Interviewer: The target is a predicted nucleic acid-binding protein with a PIN domain, from Halobacteria, and the binder is a nanobody.

Target sequence: MSQNDWQESRPLVIDTNTALSGLIGGATRKLIVDLERDLRYPEPSFEEIRRNRGVIQERAGLSATAIDELIDRLFKNITLVPEADVLLQYRTAAEATSSHPDADQERQFEGRDEDDVVFLAAAIATGGDIWSDDKVFGHQDYASWFRTEDVIQHGGVEL

Starting nanobody: EVQLVESGGGVVQPGGSLRLSCAASGFSFSLSRMSWVRQAPGKGPEWVSAINGLVDKTYYADSVKGRFTISRDNSKNTLYLQMNSLRPEDTALYYCAKDSRIFGMRILDISSQGTLVTVSS

This is the structural model for those sequences.
Amino acid sequence: MSQNDWQESRPLVIDTNTALSGLIGGATRKLIVDLERDLRYPEPSFEEIRRNRGVIQERAGLSATAIDELIDRLFKNITLVPEADVLLQYRTAAEATSSHPDADQERQFEGRDEDDVVFLAAAIATGGDIWSDDKVFGHQDYASWFRTEDVIQHGGVEL
Amino acid sequence: EVQLVESGGGVVQPGGSLRLSCAASGFSFSLSRMSWVRQAPGKGPEWVSAINGLVDKTYYADSVKGRFTISRDNSKNTLYLQMNSLRPEDTALYYCAKDSRIFGMRILDISSQGTLVTVSS
């Protein structure tokens, strides 16, 4: 567990699965809305959410109007990390994650999920930490890694 | 808006080589996984190859392994496919695609044009 490193003054970068869980609802949405820590998300990843809102809408069972409003509301308190800042840290983040045994869990030719690299790059660029349920982040030293259960434990949000 | 423009197709004899290029704009190319997809006449689309934007990890369909090489030049926003030892069954319209996953679903942004490769004696 990485709860020893919870430092409220540091930015906290969320990953795409966390953002998508917040769009669906439940505890993750309330955490994103109410957490007092400075939440960050990579701008290029946000552009991908908007580009693919139709697929997200269908999966979540939402109307077109509902998904647009939820995106606007969820991201109101999330600060986007500019693409330029992410790119500056891209190589460093890629090297930190490239050789980890958990980095490639799927078959080689299937569509691998969005890589961890962009979220670690955003954490490095902001001097922040990472909120993700992907254990790959537990094997690098640039940022503290918090799972959703850690955020619940330390975040001070009543669910 | 995603824009992808393929080039480098043509007619070659079996055993020949071609290099396809794809000029990309309108998105963060360096951070994006990219793929090549092909469609032979009268057939459905077939995934050919992919390259991650992160550590240049590459993936190939079994039908092209050892013959095709995918690569990218992030400074030029350009994706490449080097095709060697071409066979008549490689004849197809080749498309580059921006490749992403949302909820475990592959989402491809593909141009409408493609570049035609014809392998014939």

How does it sit?

Designer: With residues numbered sequentially rather than by antibody convention, its CDR1 Leu31 nestles among the target's Pro44, Val86, Leu87 and Tyr90. In CDR3, Phe103 lies against target Leu20, Ile24, Ile56 and Arg59, while binder Lys98 and Arg101 form salt bridges with target Glu48 and Asp113. All structures and outcomes here are model predictions, so experiments might disagree.

Interviewer: With that as the template, how does p.Ser28Arg + p.Leu54Tyr + p.Arg101Lys fare?

Designer: It underperforms in silico, with no reliable pose. The template's Ser28 hydrogen-bonds to target Glu83, its Leu54 meets target Tyr90, and its Arg101 bonds to the target's Gly111 backbone. Disturbing any of these could be responsible.

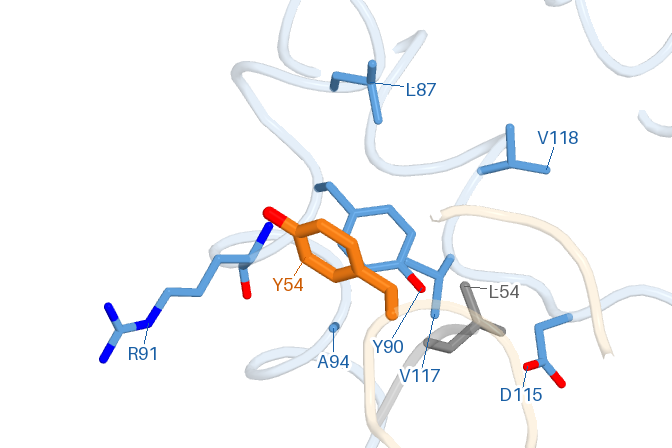
The p.Leu54Tyr substitution laid onto the template's pose, old side chain gray and new orange, with target Leu87, Tyr90, Arg91 and Ala94 in blue. In every panel, a dashed line is a polar contact in that particular model; a bond that most other predictions lack is treated as absent in the text.

Interviewer: What about p.Met105Leu, in CDR3?

Designer: It roughly matches the template in silico and is not kept. Both hydrophobic side chains only graze target Val55, with leucine also brushing Arg59.

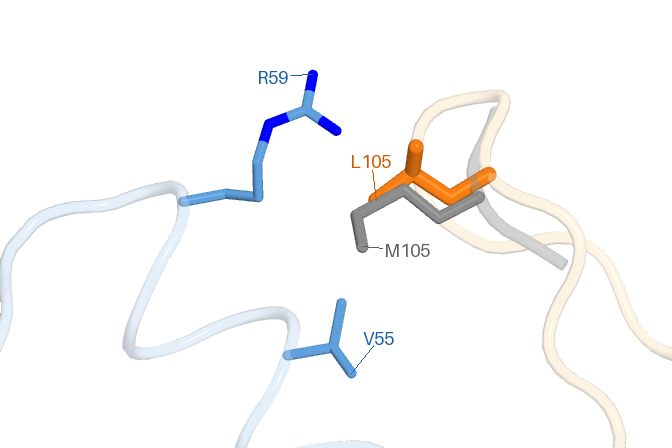
The p.Met105Leu substitution beside target Val55 and Arg59.

Interviewer: And p.Ser28Leu + p.Leu31Asn + p.Tyr59Phe?

Designer: This candidate underperforms badly in silico and cannot be placed reliably. Leucine cannot make serine's hydrogen bond to target Glu83, and polar asparagine probably suits the hydrophobic patch around binder position 31 poorly, though neither effect is isolated.

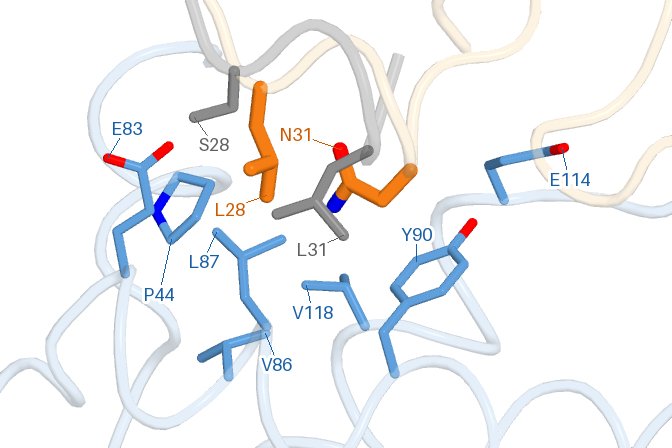
The p.Leu31Asn + p.Ser28Leu substitutions with target Pro44, Glu83, Val86, Leu87 and Tyr90.

Interviewer: How about p.Arg33Asp + p.Tyr59Asn + p.Ser100Arg?

Designer: It also underperforms by a wide margin in silico. The template's Arg33 skirts the target's Phe109 loop, its Tyr59 rests on target Gln108, and its Ser100 lies near target Glu48. With no dependable new pose, the cause stays open.

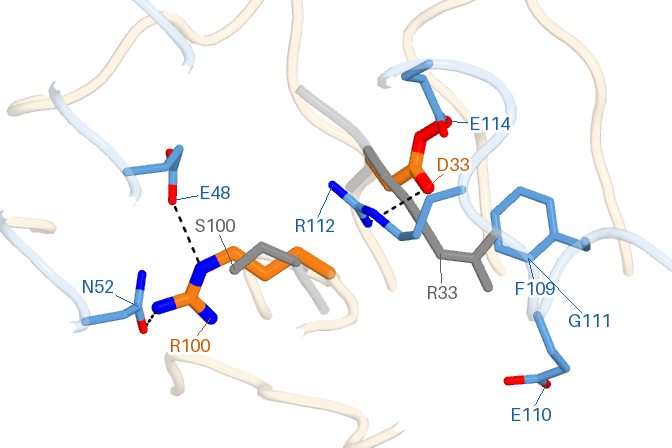
The p.Arg33Asp + p.Ser100Arg substitutions with target Glu48, Phe109, Gly111 and Arg112.

Interviewer: What does p.Asn52Lys do in CDR2?

Designer: It underperforms in silico. The asparagine has no consistent target contact and the candidate's pose is uncertain, so the contacts offer no explanation.

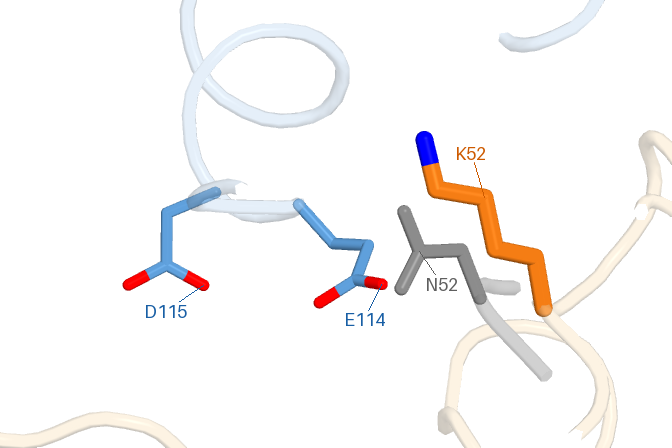
The p.Asn52Lys substitution near target Glu114 and Asp115.

Interviewer: And next door, p.Gly53Ala?

Designer: That outperforms in silico and becomes the template. Glycine hardly reaches target Tyr90, whereas alanine sits against it. The added methyl group probably fills a small gap beside the ring.

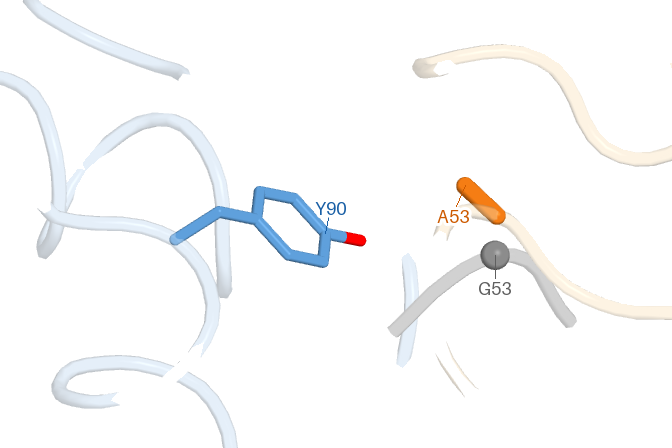
The p.Gly53Ala substitution beside target Tyr90.

Interviewer: From there, what of p.Ala53Met + p.Arg101Asn + p.Arg106His?

Designer: In silico it underperforms heavily. Methionine keeps target Tyr90 and reaches Glu114, asparagine stays marginal, and histidine meets target Phe109 as well as Glu110. Those contacts don't explain the drop, although removing two positive charges near an acidic stretch may matter.

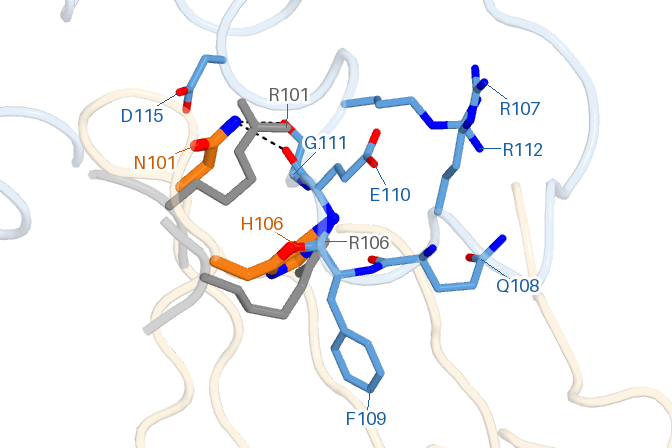
The p.Arg106His + p.Arg101Asn substitutions with target Phe109, Glu110 and Asp115.

Interviewer: How does p.Ser28Arg + p.Lys57Arg + p.Asp109Gln compare?

Designer: It underperforms in silico. Binder Arg28 trades a hydrogen bond for a salt bridge with target Glu83, and binder Gln109 stays peripheral. Binder Arg57 bonds to the target's Ser99 backbone but approaches its like-charged Arg112. No single substitution can be blamed.

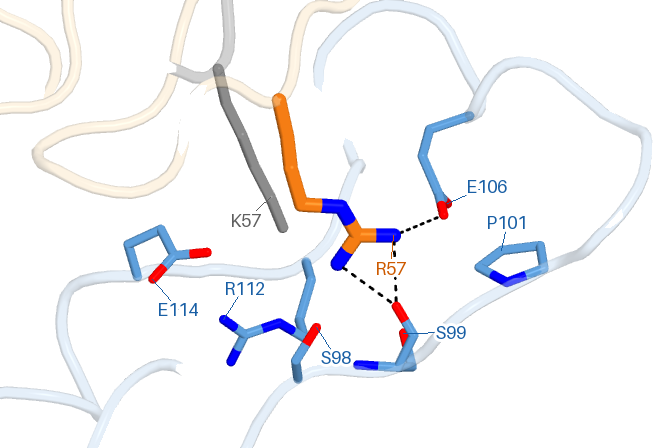
The p.Lys57Arg substitution with target Ser99, Arg112 and Glu114.

Interviewer: And p.Lys57Tyr + p.Lys98Glu + p.Phe103Tyr?

Designer: It underperforms severely in silico, leaving no trustworthy pose. Glutamate would face target Glu48 with repulsion in place of a salt bridge, and binder Tyr103 would bring a hydroxyl to a largely hydrophobic patch. Either could contribute.

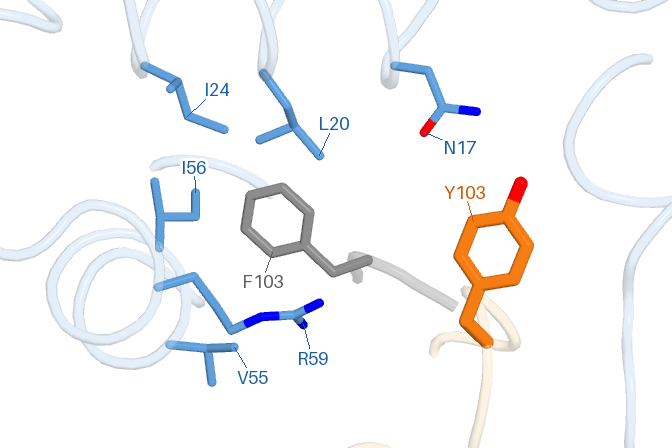
The p.Phe103Tyr substitution laid onto the template's pose, with target Leu20, Ile24, Ile56 and Arg59.

Interviewer: What about p.Lys57Ile alone?

Designer: It underperforms in silico. Lysine's faint contact with target Glu114 disappears, as does the hydrogen bond from binder Asn52 to that glutamate, so the effect may be indirect.

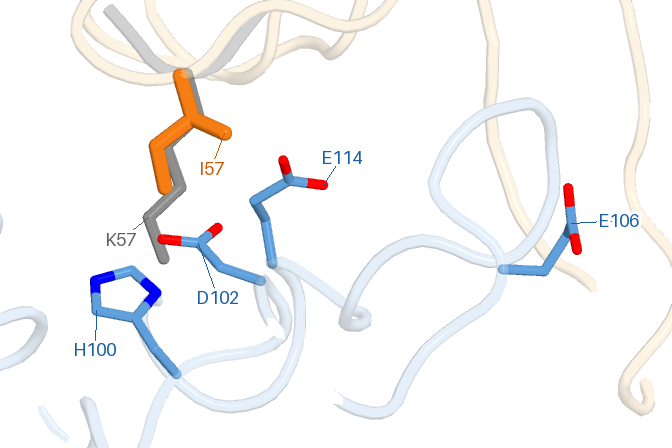
The p.Lys57Ile substitution with target Glu106 and Glu114.

Interviewer: And p.Asn52Ser + p.Val55Gly + p.Lys57Arg?

Designer: This candidate outperforms in silico, and all three substitutions enter the template. The contacts don't show why: serine gives up the hydrogen bond to target Glu114, arginine sits near the target's positive Arg112, and binder position 55 has no lasting contact either way. Glycine might let CDR2 turn more easily.

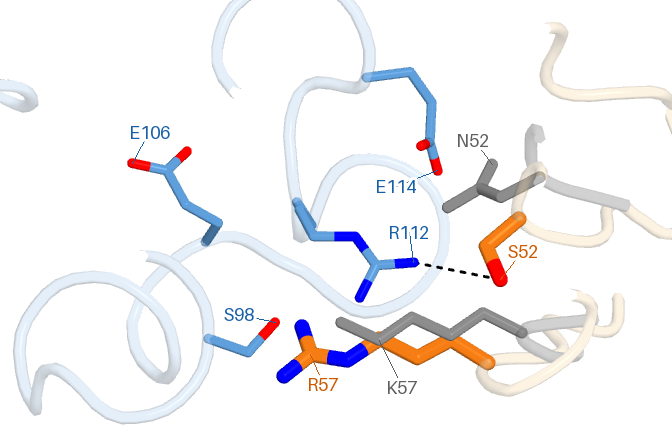
The p.Lys57Arg + p.Asn52Ser substitutions with target Arg112 and Glu114.

Interviewer: How does p.Phe27Pro + p.Tyr59Lys + p.Arg106Lys do?

Designer: It underperforms the new template in silico. Binder Lys59 still meets target Phe109, but binder Lys106 lets go of it. The binder's Val2 and Gly26 also lose target Arg51, perhaps because proline reshapes the start of CDR1.

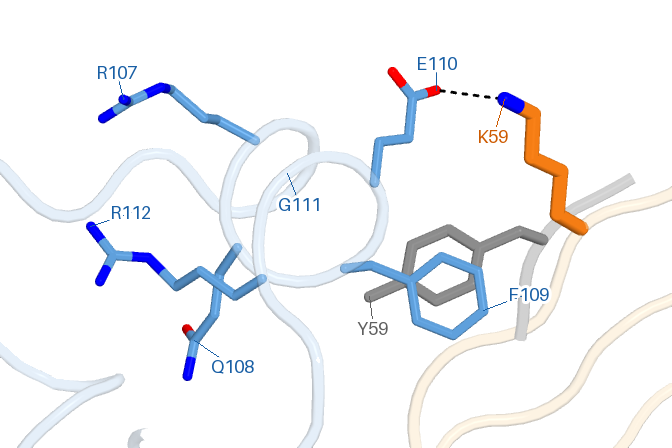
The p.Tyr59Lys substitution with target Gln108, Phe109 and Gly111.

Interviewer: What happens with p.Ile102Arg, in CDR3?

Designer: In silico, it underperforms. Isoleucine rests on target Asn52, while arginine moves to target Glu48 and forms a salt bridge with Asp115. Neighbouring binder Phe103 loses target Ile24 and Arg59, suggesting that the new charge pair doesn't repay the disturbed packing.

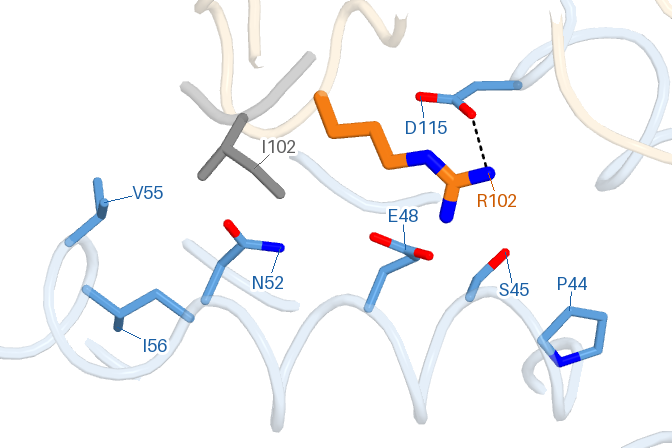
The p.Ile102Arg substitution with target Glu48, Asn52 and Asp115.

Interviewer: And p.Arg57Ile + p.Phe103Gly + p.Met105Gln?

Designer: It comes out about level in silico, so the template stays. Glycine replaces the ring's packing with a backbone hydrogen bond to target Arg59, and glutamine remains at the edge. Isoleucine lies against target Arg112 without the like charge, and binder Ile102 gains target Ile49, so gains may offset losses.

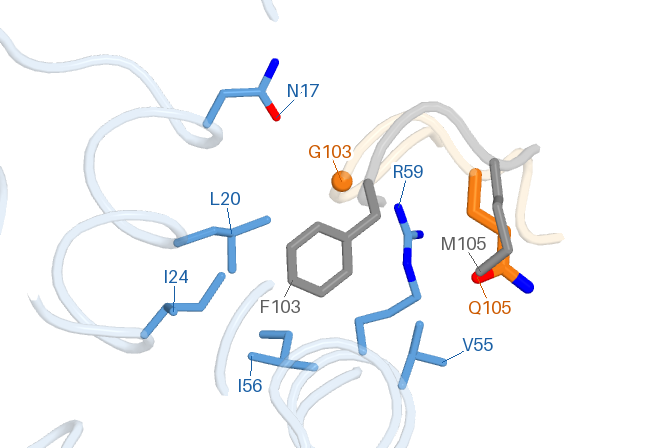
The p.Phe103Gly + p.Met105Gln substitutions with target Leu20, Ile24, Val55, Ile56 and Arg59.

Interviewer: What of p.Ser28Tyr + p.Ser30Met + p.Leu54Glu?

Designer: It underperforms sharply in silico. Tyrosine hydrogen-bonds to target Glu47 and Glu83, and methionine reaches target Leu87. However, glutamate lacks leucine's contact with target Arg91, and binder Leu31 loses target Glu83 and Val86. Bulkier neighbours may be dislodging Leu31.

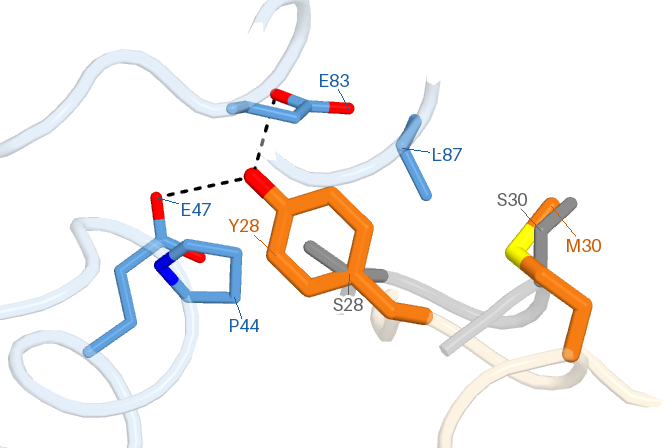
The p.Ser28Tyr + p.Ser30Met substitutions with target Pro44, Glu47, Glu83 and Leu87.

Interviewer: How about p.Ser30Gly + p.Arg57Lys + p.Ile102Phe?

Designer: It outperforms in silico and takes over as the template. Where isoleucine meets only target Asn52, phenylalanine also reaches Leu20, Ile49, Val55 and Ile56. Lysine avoids the close approach to target Arg112, and glycine just brushes target Leu87. Fuller hydrophobic packing is a plausible reason, but the three substitutions share the credit.

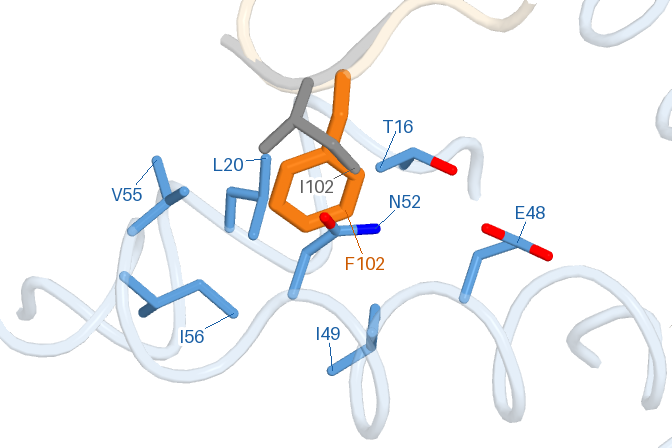
The p.Ile102Phe substitution with target Leu20, Ile49, Asn52, Val55 and Ile56.

Interviewer: And p.Lys98Tyr, at the base of CDR3?

Designer: That underperforms in silico. Tyrosine touches target Glu48 but cannot form lysine's salt bridge, and binder Phe102 loses target Ile49, Asn52 and Val55. The bridge may help position the loop.

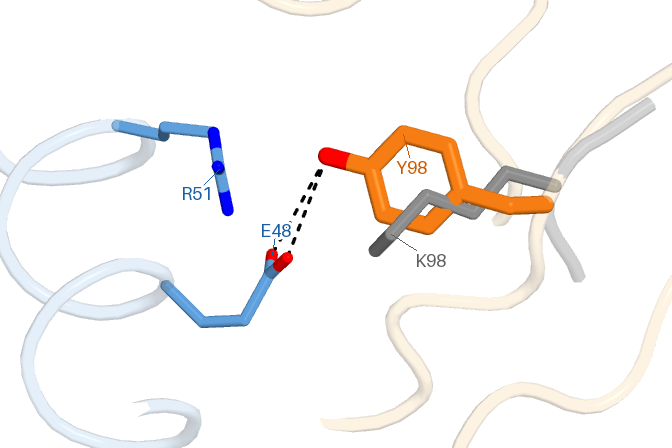
The p.Lys98Tyr substitution with target Glu48 and Arg51.

Interviewer: What about p.Tyr59Glu, on the strand leaving CDR2?

Designer: It is on a par with the template in silico and is not carried forward. Contact shifts from target Gly111 to Phe109, suggesting that this position doesn't need a ring.

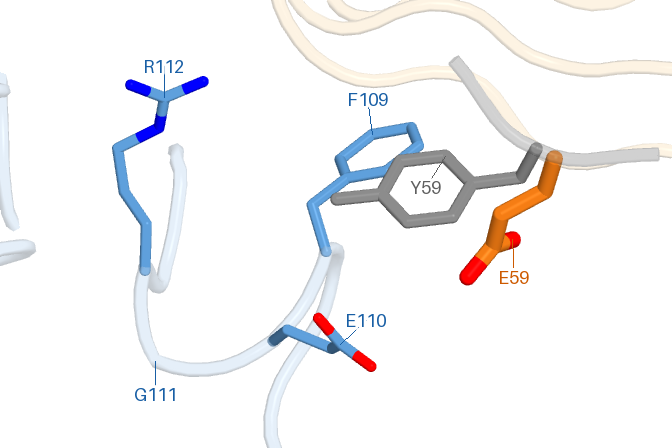
The p.Tyr59Glu substitution with target Phe109, Glu110, Gly111 and Arg112.

Interviewer: Which design is best overall?

Designer: The one carrying p.Ser30Gly + p.Asn52Ser + p.Gly53Ala + p.Val55Gly + p.Ile102Phe, with position 57 back to lysine. It far outperforms the start in silico, though confidence in its predicted interface is only moderate.

Its sequence: EVQLVESGGGVVQPGGSLRLSCAASGFSFGLSRMSWVRQAPGKGPEWVSAISALGDKTYYADSVKGRFTISRDNSKNTLYLQMNSLRPEDTALYYCAKDSRFFGMRILDISSQGTLVTVSS

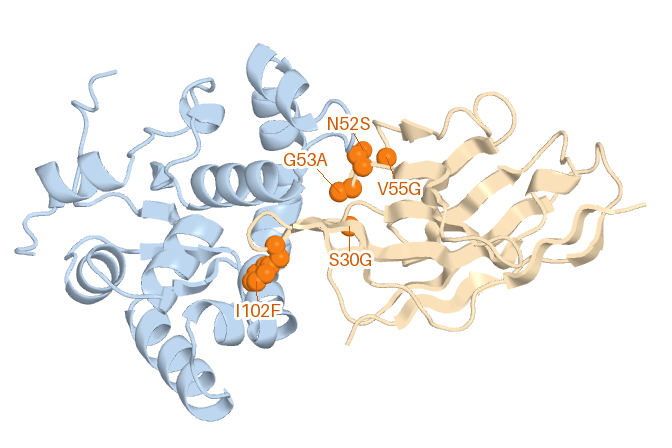
The whole final complex, target pale blue and binder pale orange, with side chains that differ from the start as orange spheres.

Interviewer: So what does this target want from a binder?

Designer: The predictions favor covering two largely hydrophobic patches on its helices. Around target Tyr90, they favor binder Leu31 and Leu54 with a small Ala53, the only substitution shown to help on its own. Around target Leu20 and Ile56, they favor an aromatic residue at binder position 102. Binder Phe103 shares that patch, though one candidate loses it without an overall cost.

Among polar contacts, they favor keeping binder Lys98 opposite target Glu48. The best design also pairs its Ser28 with target Glu83, its Arg101 with target Asp113, and its Ser52 and Asp56 with target Arg112. Binder positions 59 and 105 look more tolerant.

On the binder, the predictions argue against lysine at 52, arginine at 102, tyrosine at 98 and a lone change to isoleucine at 57. Larger residues at 28 and a polar one at 31 also look unfavorable, though they appear only in combinations. An extra salt bridge or hydrogen bond need not improve predicted binding, especially when existing packing is lost along the way.